The binder in this study covered a patch of 6,7-dimethyl-8-ribityllumazine synthase where loops met helices, a surface of exposed aromatic and aliphatic side chains bordered by glutamates. Nothing was measured in a laboratory: all structures were predicted, and every effect was judged by computation.

Target sequence: MAEKLGMVVSLFNYEITGEMSKRAIERAKEIGAKIVKIVEVPGSFEIPFAAKELLEIKEIEGVVTIGTIIKGGTDHDNVVAHSVARKLLDLSCEYNKPVSLGISGPNITWQQSEKRIEEYAIRAVDSVVKMLRKR

Starting binder, an 89-residue minibinder: GKFDYMYRQMKKAAKEFKEEFGEEVYEKLKEIAKNSKDFDEAYEKLKELAKENGMSKEERSTAIDIGQFIKFMKKNPDEFSPEELKEFF

Co-folded model of the target and the binder:
Amino acid sequence: MAEKLGMVVSLFNYEITGEMSKRAIERAKEIGAKIVKIVEVPGSFEIPFAAKELLEIKEIEGVVTIGTIIKGGTDHDNVVAHSVARKLLDLSCEYNKPVSLGISGPNITWQQSEKRIEEYAIRAVDSVVKMLRKR
Amino acid sequence: GKFDYMYRQMKKAAKEFKEEFGEEVYEKLKEIAKNSKDFDEAYEKLKELAKENGMSKEERSTAIDIGQFIKFMKKNPDEFSPEELKEFF
């Protein structure tokens, strides 16, 4: 049976995150998994809240998170990046379900983020699915 | 509320956008955000609006982000105070 995944997508810098999300959906299908629920949030800071909501759904076996933290967007770029990553790790352990960091940055340019769309999307899906298949 | 940081950022961006491109273009941006079927449709129409108005890449990205935030507010009105909603609606 195909693994059932949730996905959180940050709407900030949607020109990048929207493309990342499309590639993640495609990648999941390519490897025999399926993204069955998507939650959009205003920015990367809100990703852990939505990830928690998805993790609470019994049928959701793992969560892919999609975002980008581009240099100079806020005074808080590093705080957001580290805080989000730490909370997602805590949530993954709390719910015993894999959660991936498809969140590029911090300290990258818009062009660097654009070039990394495919890489981050693929790795975010593959890491979740690999964890599910090793159980 | 829980989106206070992004709300303040988008309120500031919208004010600057209105000053740069005018009220008429801003009203078109809001109509696209409110009336589009989903975030992908809004995105494509916001790119068209940016092109029609000669926006730089940075200005286009800002326009898209403002539009997506307005659409998020429309889809999630219970997450915002009446005062916050009135700013954009």
């Amino acid at each position: 049976m195909a693994e059932k995944l949730g996905m959180v997508v940050s709407l900030f810098n949607y020109e990048i995150t929207g493309e990342m999300s499309k590639r993640a959906i495609e990648r999941a299908k390519e490897i025999g998994a399926k993204i069955v629920k998507i939650v959009e949030v205003p920015g990367s800071f809100e990703i852990p809240f939505a990830a928690k909501e998805l993790l609470e759904i019994k049928e959701i076996e793992g969560v892919v998170t999609i975002g980008t933290i581009i240099k100079g967007g806020t005074d808080h770029d590093n705080v957001v990046a580290h805080s989000v990553a730490r909370k997602l790790l805590d949530l993954s352990c709390e719910y015993n379900k894999p959660v991936s960091l498809g969140i590029s940055g911090p300290n990258i340019t818009w062009q660097q983020s654009e070039k990394r769309i495919e890489e981050y999307a693929i790795r975010a899906v593959d890491s979740v699915v690999k964890m599910l298949r090793k159980r | 509320g829980k989106f206070d940081y992004m709300y303040r950022q988008m309120k500031k961006a919208a004010k600057e956008f209105k000053e740069e491109f005018g009220e008429e273009v801003y009203e078109k941006l809001k109509e696209i955000a409110k009336n589009s079927k989903d975030f992908d449709e809004a995105y494509e129409k916001l790119k068209e609006l940016a092109k029609e108005n000669g926006m730089s890449k940075e200005e286009r990205s800002t326009a898209i982000d403002i539009g997506q935030f307005i659409k998020f507010m429309k889809k999630n009105p219970d997450e915002f105070s009446p005062e916050e909603l009135k700013e954009f609606f």

In the starting model, the binder's Phe3, Met6, Phe69 and Phe72 gathered around the target's Pro42, while Phe39, Tyr43 and Gln68 lay against the target's Tyr14. The binder's Arg60 formed a salt bridge with the target's Glu15. Each variant was built on the best design so far, the incumbent, and compared with it.

## Variant 1: positions 3, 39 and 68

With glutamine in place of Phe3, asparagine in place of Phe39 and glutamate in place of Gln68, the binder ended up with worse predicted binding. Loop residue 3 kept the target's Pro42 but left Glu46. In helix 3, residue 39 traded packing on the target's Leu11 and Glu40 for a hydrogen bond to Glu40, while residue 68 stayed on Tyr14. Losing two aromatic rings may have been costly, but the swaps could not be judged separately. The starting design remained the incumbent.

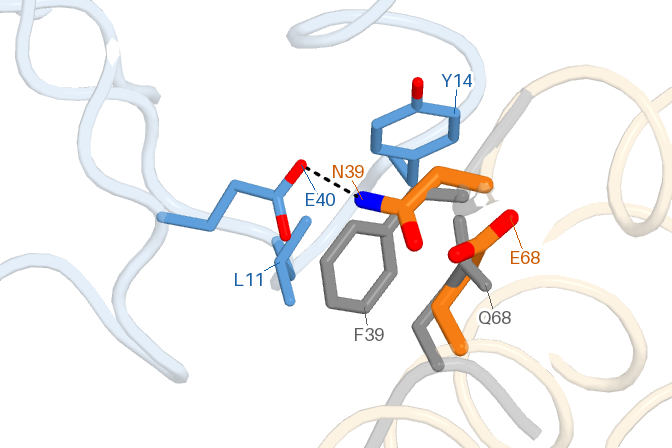
Asparagine in place of Phe39 and glutamate in place of Gln68 beside the target's Leu11, Tyr14 and Glu40, with old side chains gray, new ones orange and target residues blue. Throughout, dashed lines are the polar contacts of just the one model drawn; the text goes by what most predictions agree on, which may be fewer bonds.

## Variant 2: position 68

The consequence of isoleucine in place of Gln68 was greatly weakened binding in the prediction. This helix 4 residue added the target's Leu11 to its contact with Tyr14, but the binder's Asp65 and Phe69 lost their packing on the target's Phe12 and Pro42. The branched side chain may have unsettled its neighbours, and the swap was dropped.

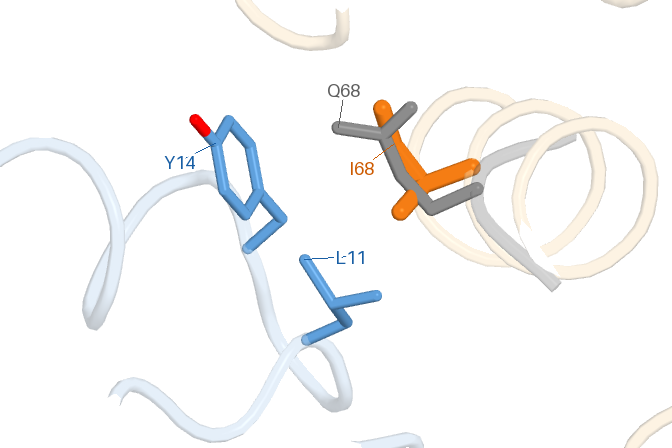
Isoleucine in place of Gln68, with the target's Leu11 and Tyr14.

## Variant 3: position 57

When glutamine was introduced in place of Lys57, the computed verdict was improvement. The lysine, in helix 4, had only grazed the target's Trp110 and Glu114. Glutamine settled against Trp110, and the binder's Ser61 gained hydrogen bonds to that tryptophan and the target's Glu15. A shorter, neutral side chain probably lay more comfortably on the indole ring. This variant became the incumbent.

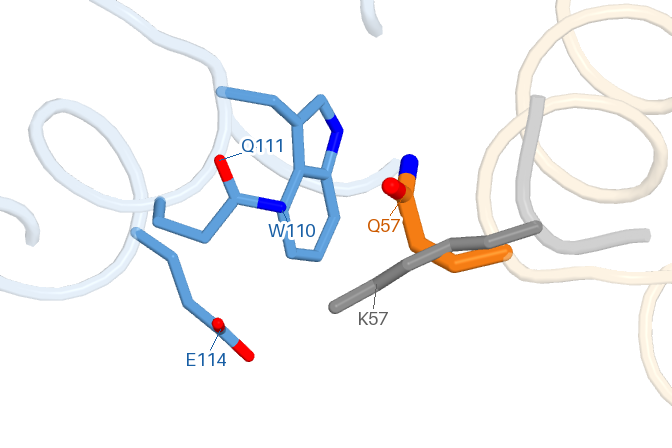
Glutamine in place of Lys57, with the target's Trp110, Gln111 and Glu114.

## Variant 4: position 65

With asparagine in place of Asp65, the modelled grip on the target was tighter than before. This helix 4 residue still packed on the target's Phe12 and hydrogen-bonded to the Asn13 backbone, though no longer to the Tyr14 backbone. More contacts vanished than appeared, so they did not readily explain the gain. A neutral amide may simply be easier to bury than a carboxylate. The swap was carried forward.

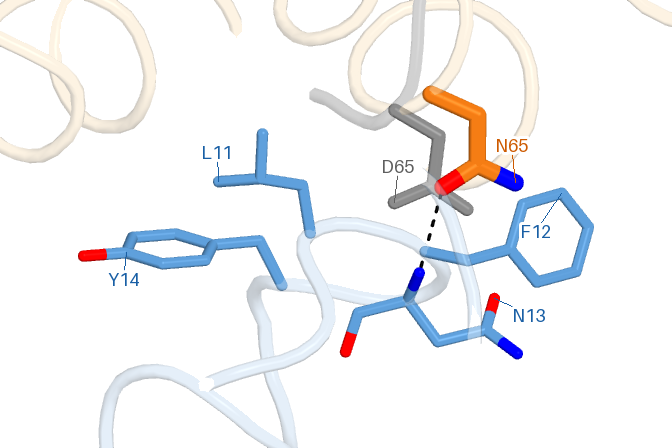
Asparagine in place of Asp65, with the target's Leu11, Phe12, Asn13 and Tyr14.

## Variant 5: positions 3, 6 and 61

Introduced into the incumbent, tyrosine in place of Phe3, serine in place of Met6 and alanine in place of Ser61 produced a predicted gain in binding. Tyr3 preserved the packing on the target's Pro42 and Glu46. Ser6, in helix 1, gave up the target's Phe12 but hydrogen-bonded to Glu46 through both backbone and side chain, and Ala61 rested on Trp110. The binder's Tyr5 and Gln9 also reached the target's Phe45 and Phe12, respectively. No single swap could be credited, and all three were kept.

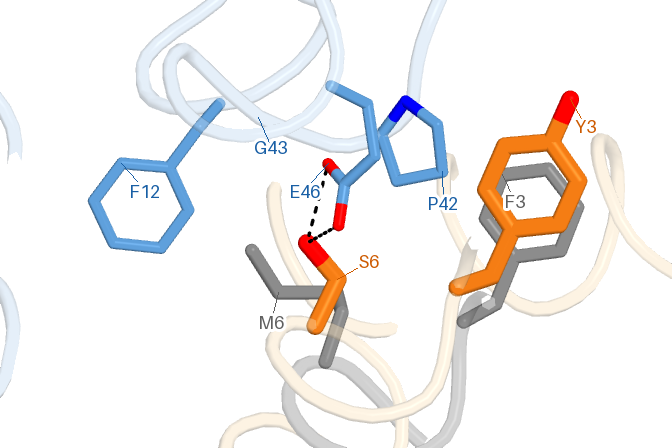
Serine in place of Met6 and tyrosine in place of Phe3, with the target's Phe12, Pro42 and Glu46.

## Variant 6: position 43

Predicted affinity with asparagine in place of Tyr43 turned out essentially unchanged. The smaller residue, in helix 3, still touched the target's Tyr14 and Glu15, suggesting that a ring was not required here. The incumbent kept its tyrosine.

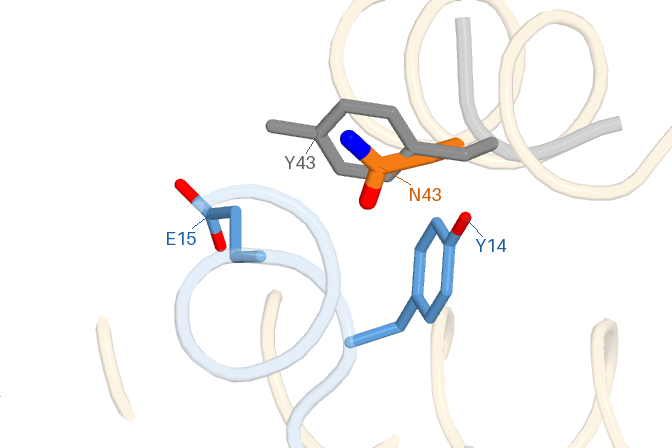
Asparagine in place of Tyr43, with the target's Tyr14 and Glu15.

## Variant 7: positions 3, 40 and 72

As for isoleucine in place of Tyr3, arginine in place of Asp40 and tyrosine in place of Phe72, the binder was predicted to bind worse. Residues 3 and 72 kept their partners. Residue 40, in helix 3, exchanged its hydrogen bond to the target's Tyr14 for one to the Gly18 backbone and a salt bridge with Glu19. Meanwhile, the binder's Tyr5 and Ser6 lost packing contacts. A new salt bridge was thus no guarantee of progress, and the set was discarded.

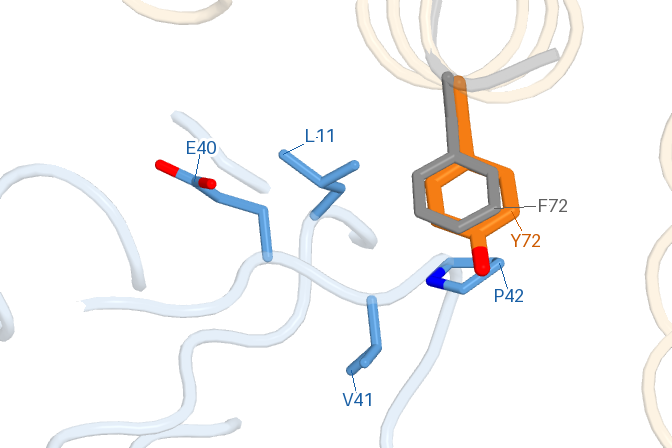
Tyrosine in place of Phe72, with the target's Leu11, Glu40, Val41 and Pro42.

## Variant 8: positions 9, 57 and 61

Phenylalanine in place of Gln9, lysine in place of Gln57 and serine in place of Ala61 together weakened predicted binding. Residue 9 stayed on the target's Phe12, the other two stayed on Trp110, and Ser61 added a hydrogen bond to the target's Asn13. These contacts gave no clear reason for the decline, although restoring the lysine undid an earlier favorable swap. The incumbent stood.

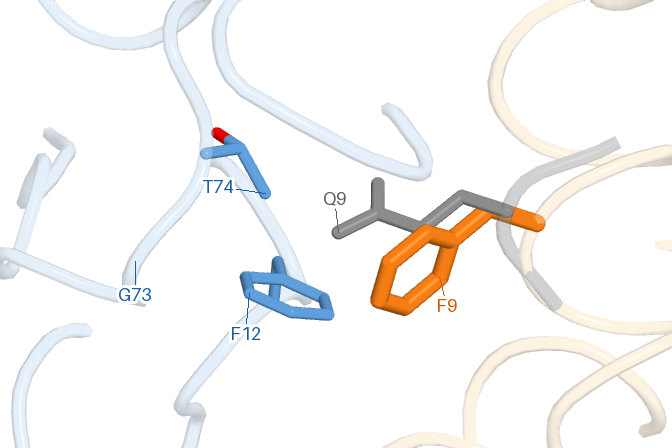
Phenylalanine in place of Gln9, with the target's Phe12, Gly73 and Thr74.

## Variant 9: position 60

With aspartate in place of Arg60, the computed verdict was severe impairment. The salt bridge from helix 4 to the target's Glu15 disappeared, the aspartate found no lasting partner, and the binder shifted on the target. A short, acidic side chain could not replace a long, basic one facing a glutamate, which likely explained the loss. Arginine stayed.

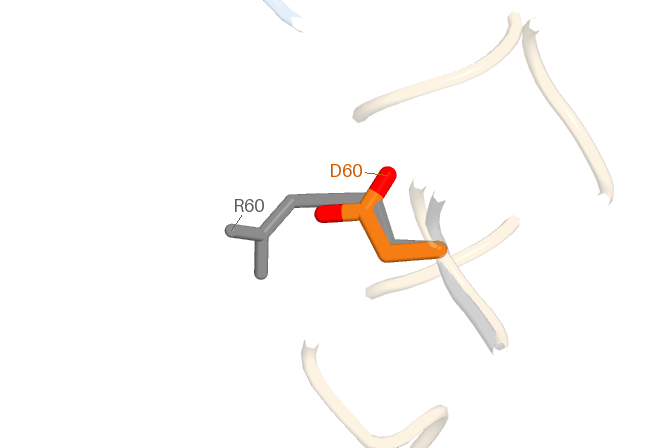
Aspartate in place of Arg60, with the old binder laid onto the new pose and no target residue near enough to draw.

## Variant 10: position 9

The variant with methionine in place of Gln9 had a predicted grip neither appreciably tighter nor looser than before. Methionine maintained the contact from helix 1 to the target's Phe12 and also reached Thr74. The extra nonpolar contact apparently bought little, and glutamine was retained.

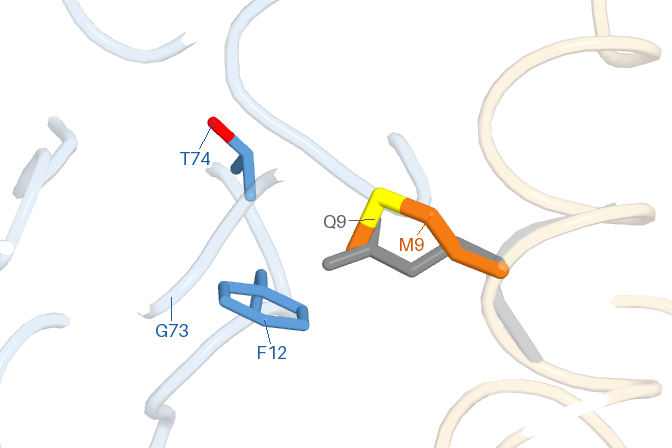
Methionine in place of Gln9, with the target's Phe12, Gly73 and Thr74.

## Variant 11: positions 3, 65 and 69

Placed in the incumbent, serine in place of Tyr3, alanine in place of Asn65 and threonine in place of Phe69 produced a large loss in predicted binding. Ser3 hardly reached the target's Pro42 and Glu46, and Thr69, in helix 4, lost Pro42. Ala65 still touched the target's Phe12 but gave up both the backbone and side-chain hydrogen bonds to Asn13. Each smaller side chain surrendered something, so the blame could not be apportioned. None was kept.

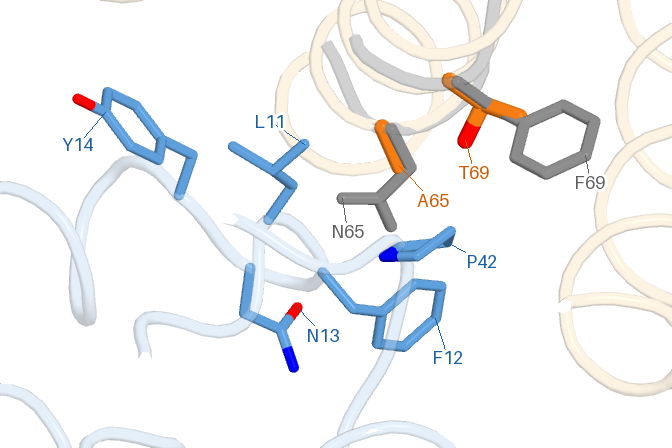
Alanine in place of Asn65 and threonine in place of Phe69, with the target's Phe12, Asn13 and Pro42.

## Variant 12: position 39

Computed affinity with leucine in place of Phe39 turned out lower. Leucine retained the target's Leu11 and Glu40 and even added Tyr14, although the binder's Gln9 left the target's Phe12. The local contacts did not explain the drop; perhaps a flat ring fitted this spot better. Phenylalanine remained.

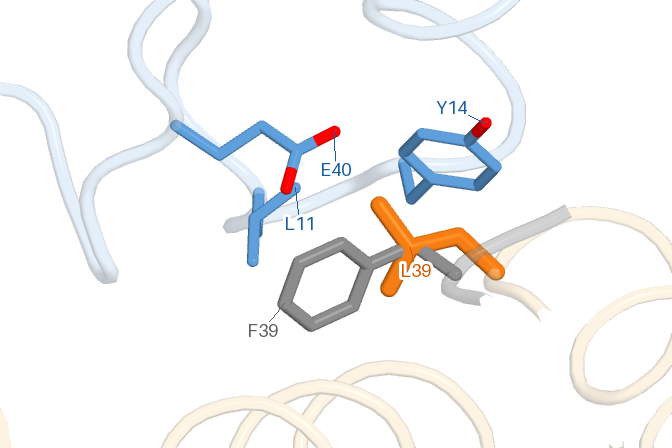
Leucine in place of Phe39, with the target's Leu11, Tyr14 and Glu40.

## Variant 13: positions 3, 60 and 65

With isoleucine in place of Tyr3, tryptophan in place of Arg60 and serine in place of Asn65, the binder ended up far worse in predicted binding. The model could not place it reliably, so no new contacts could be read. The swaps removed the side chains that had engaged the target's Glu15 and Asn13, along with a ring on Pro42, and were rejected together.

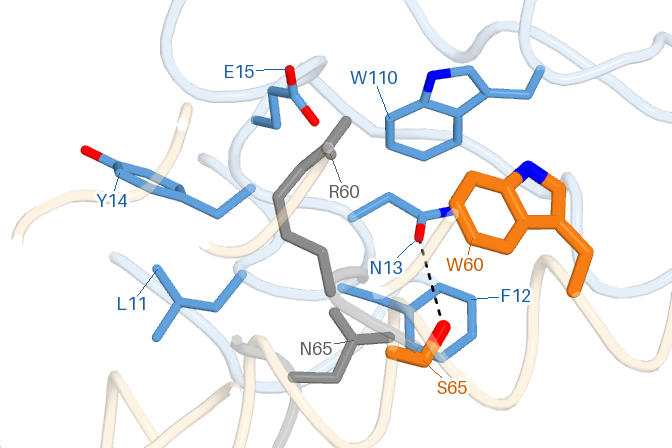
Serine in place of Asn65 and tryptophan in place of Arg60, with the target's Phe12, Asn13, Glu15 and Trp110.

## Variant 14: positions 39, 61 and 68

The consequence of asparagine in place of Phe39, aspartate in place of Ala61 and phenylalanine in place of Gln68 was weaker modelled binding. Asn39 again lost the target's Leu11 and hydrogen-bonded to Glu40, while Phe68 packed on Leu11 and Tyr14, which the glutamine now only brushed. Asp61 stayed on the target's Trp110 but brought a negative charge close to Glu15. Repulsion and the missing ring at 39 were both plausible causes. The incumbent was unchanged.

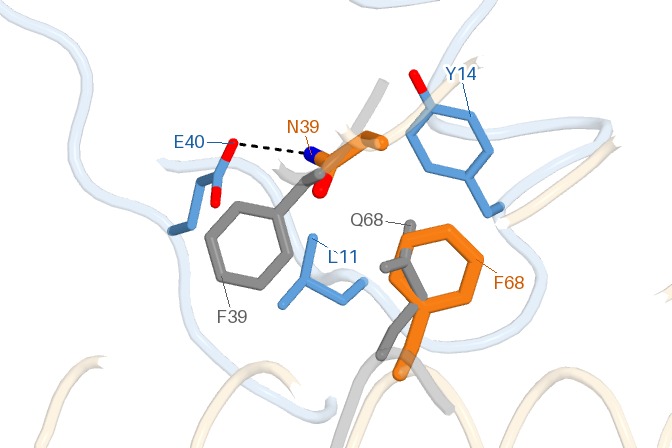
Asparagine in place of Phe39 and phenylalanine in place of Gln68, with the target's Leu11, Tyr14 and Glu40.

## Variant 15: position 60

When methionine was introduced in place of Arg60, the verdict for predicted binding was steep impairment, and no trustworthy placement emerged. Methionine is long and flexible but cannot form a salt bridge with the target's Glu15. Taken with the aspartate result, this suggested that the positive charge itself mattered. Arginine was retained.

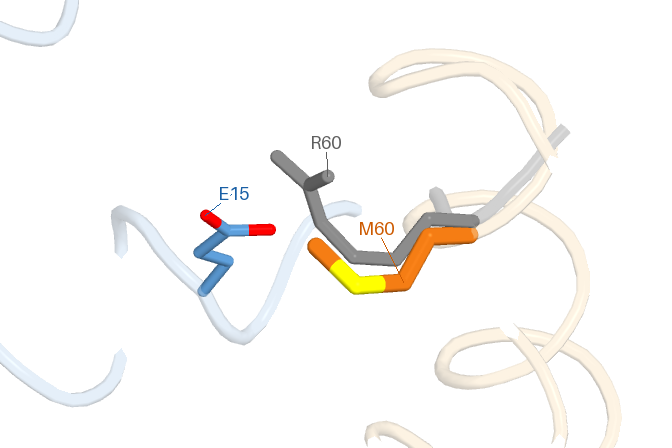
Methionine in place of Arg60 near the target's Glu15, with the variant laid onto the earlier design's pose.

## Variant 16: position 69

With tryptophan in place of Phe69, the predicted grip was about as tight as before. The larger ring packed on the target's Pro42 just as phenylalanine had, suggesting room for extra bulk but no reward for it. The swap was not adopted.

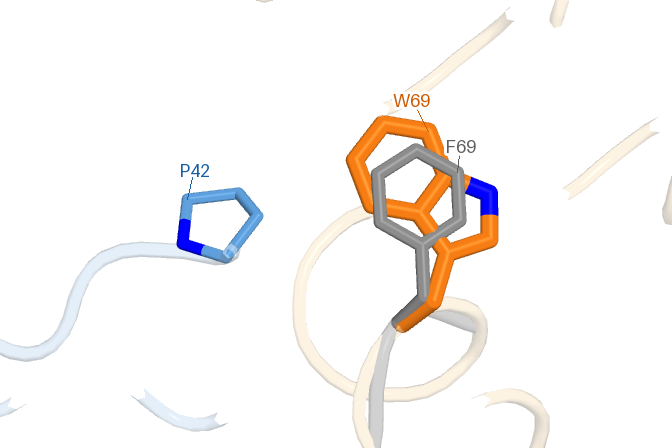
Tryptophan in place of Phe69, with the target's Pro42.

## What the predictions favored

The best design was variant 5, carrying Tyr3, Ser6, Gln57, Ala61 and Asn65. Its interface was confidently modelled, and its predicted binding was far better than that of the start.

Final binder: GKYDYSYRQMKKAAKEFKEEFGEEVYEKLKEIAKNSKDFDEAYEKLKELAKENGMSQEERATAINIGQFIKFMKKNPDEFSPEELKEFF

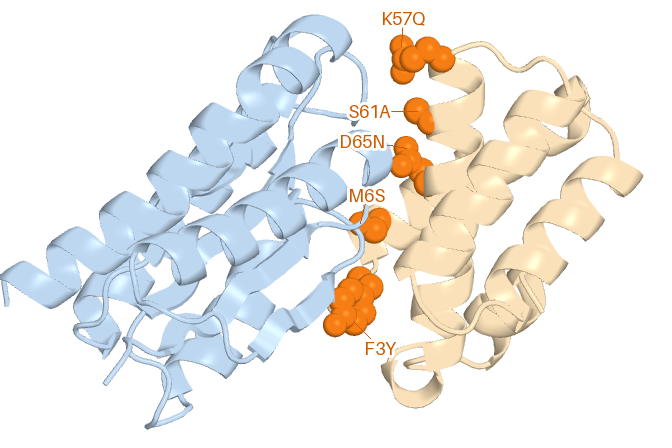
The final complex, with the target pale blue, the binder pale orange and side chains that differ from the start as orange spheres.

Against this target, the predictions most clearly favored arginine at binder position 60, paired with the target's Glu15. They also favored neutral amides at 57, against the target's Trp110, and at 65, against Phe12 and Asn13, as well as phenylalanine at 39 over Leu11. Aromatic rings at 3, 69 and 72 covered the target's Pro42, with serine at 6 bonding to Glu46 and alanine at 61 on Trp110, though the evidence for these came mostly from combined swaps. Positions 9 and 43 each tolerated a quite different side chain. The predictions argued against removing the charge at 60, putting isoleucine at 68 or replacing the ring at 39 and, less certainly, against shrinking the rings around the target's Pro42 or placing an acid near its Glu15.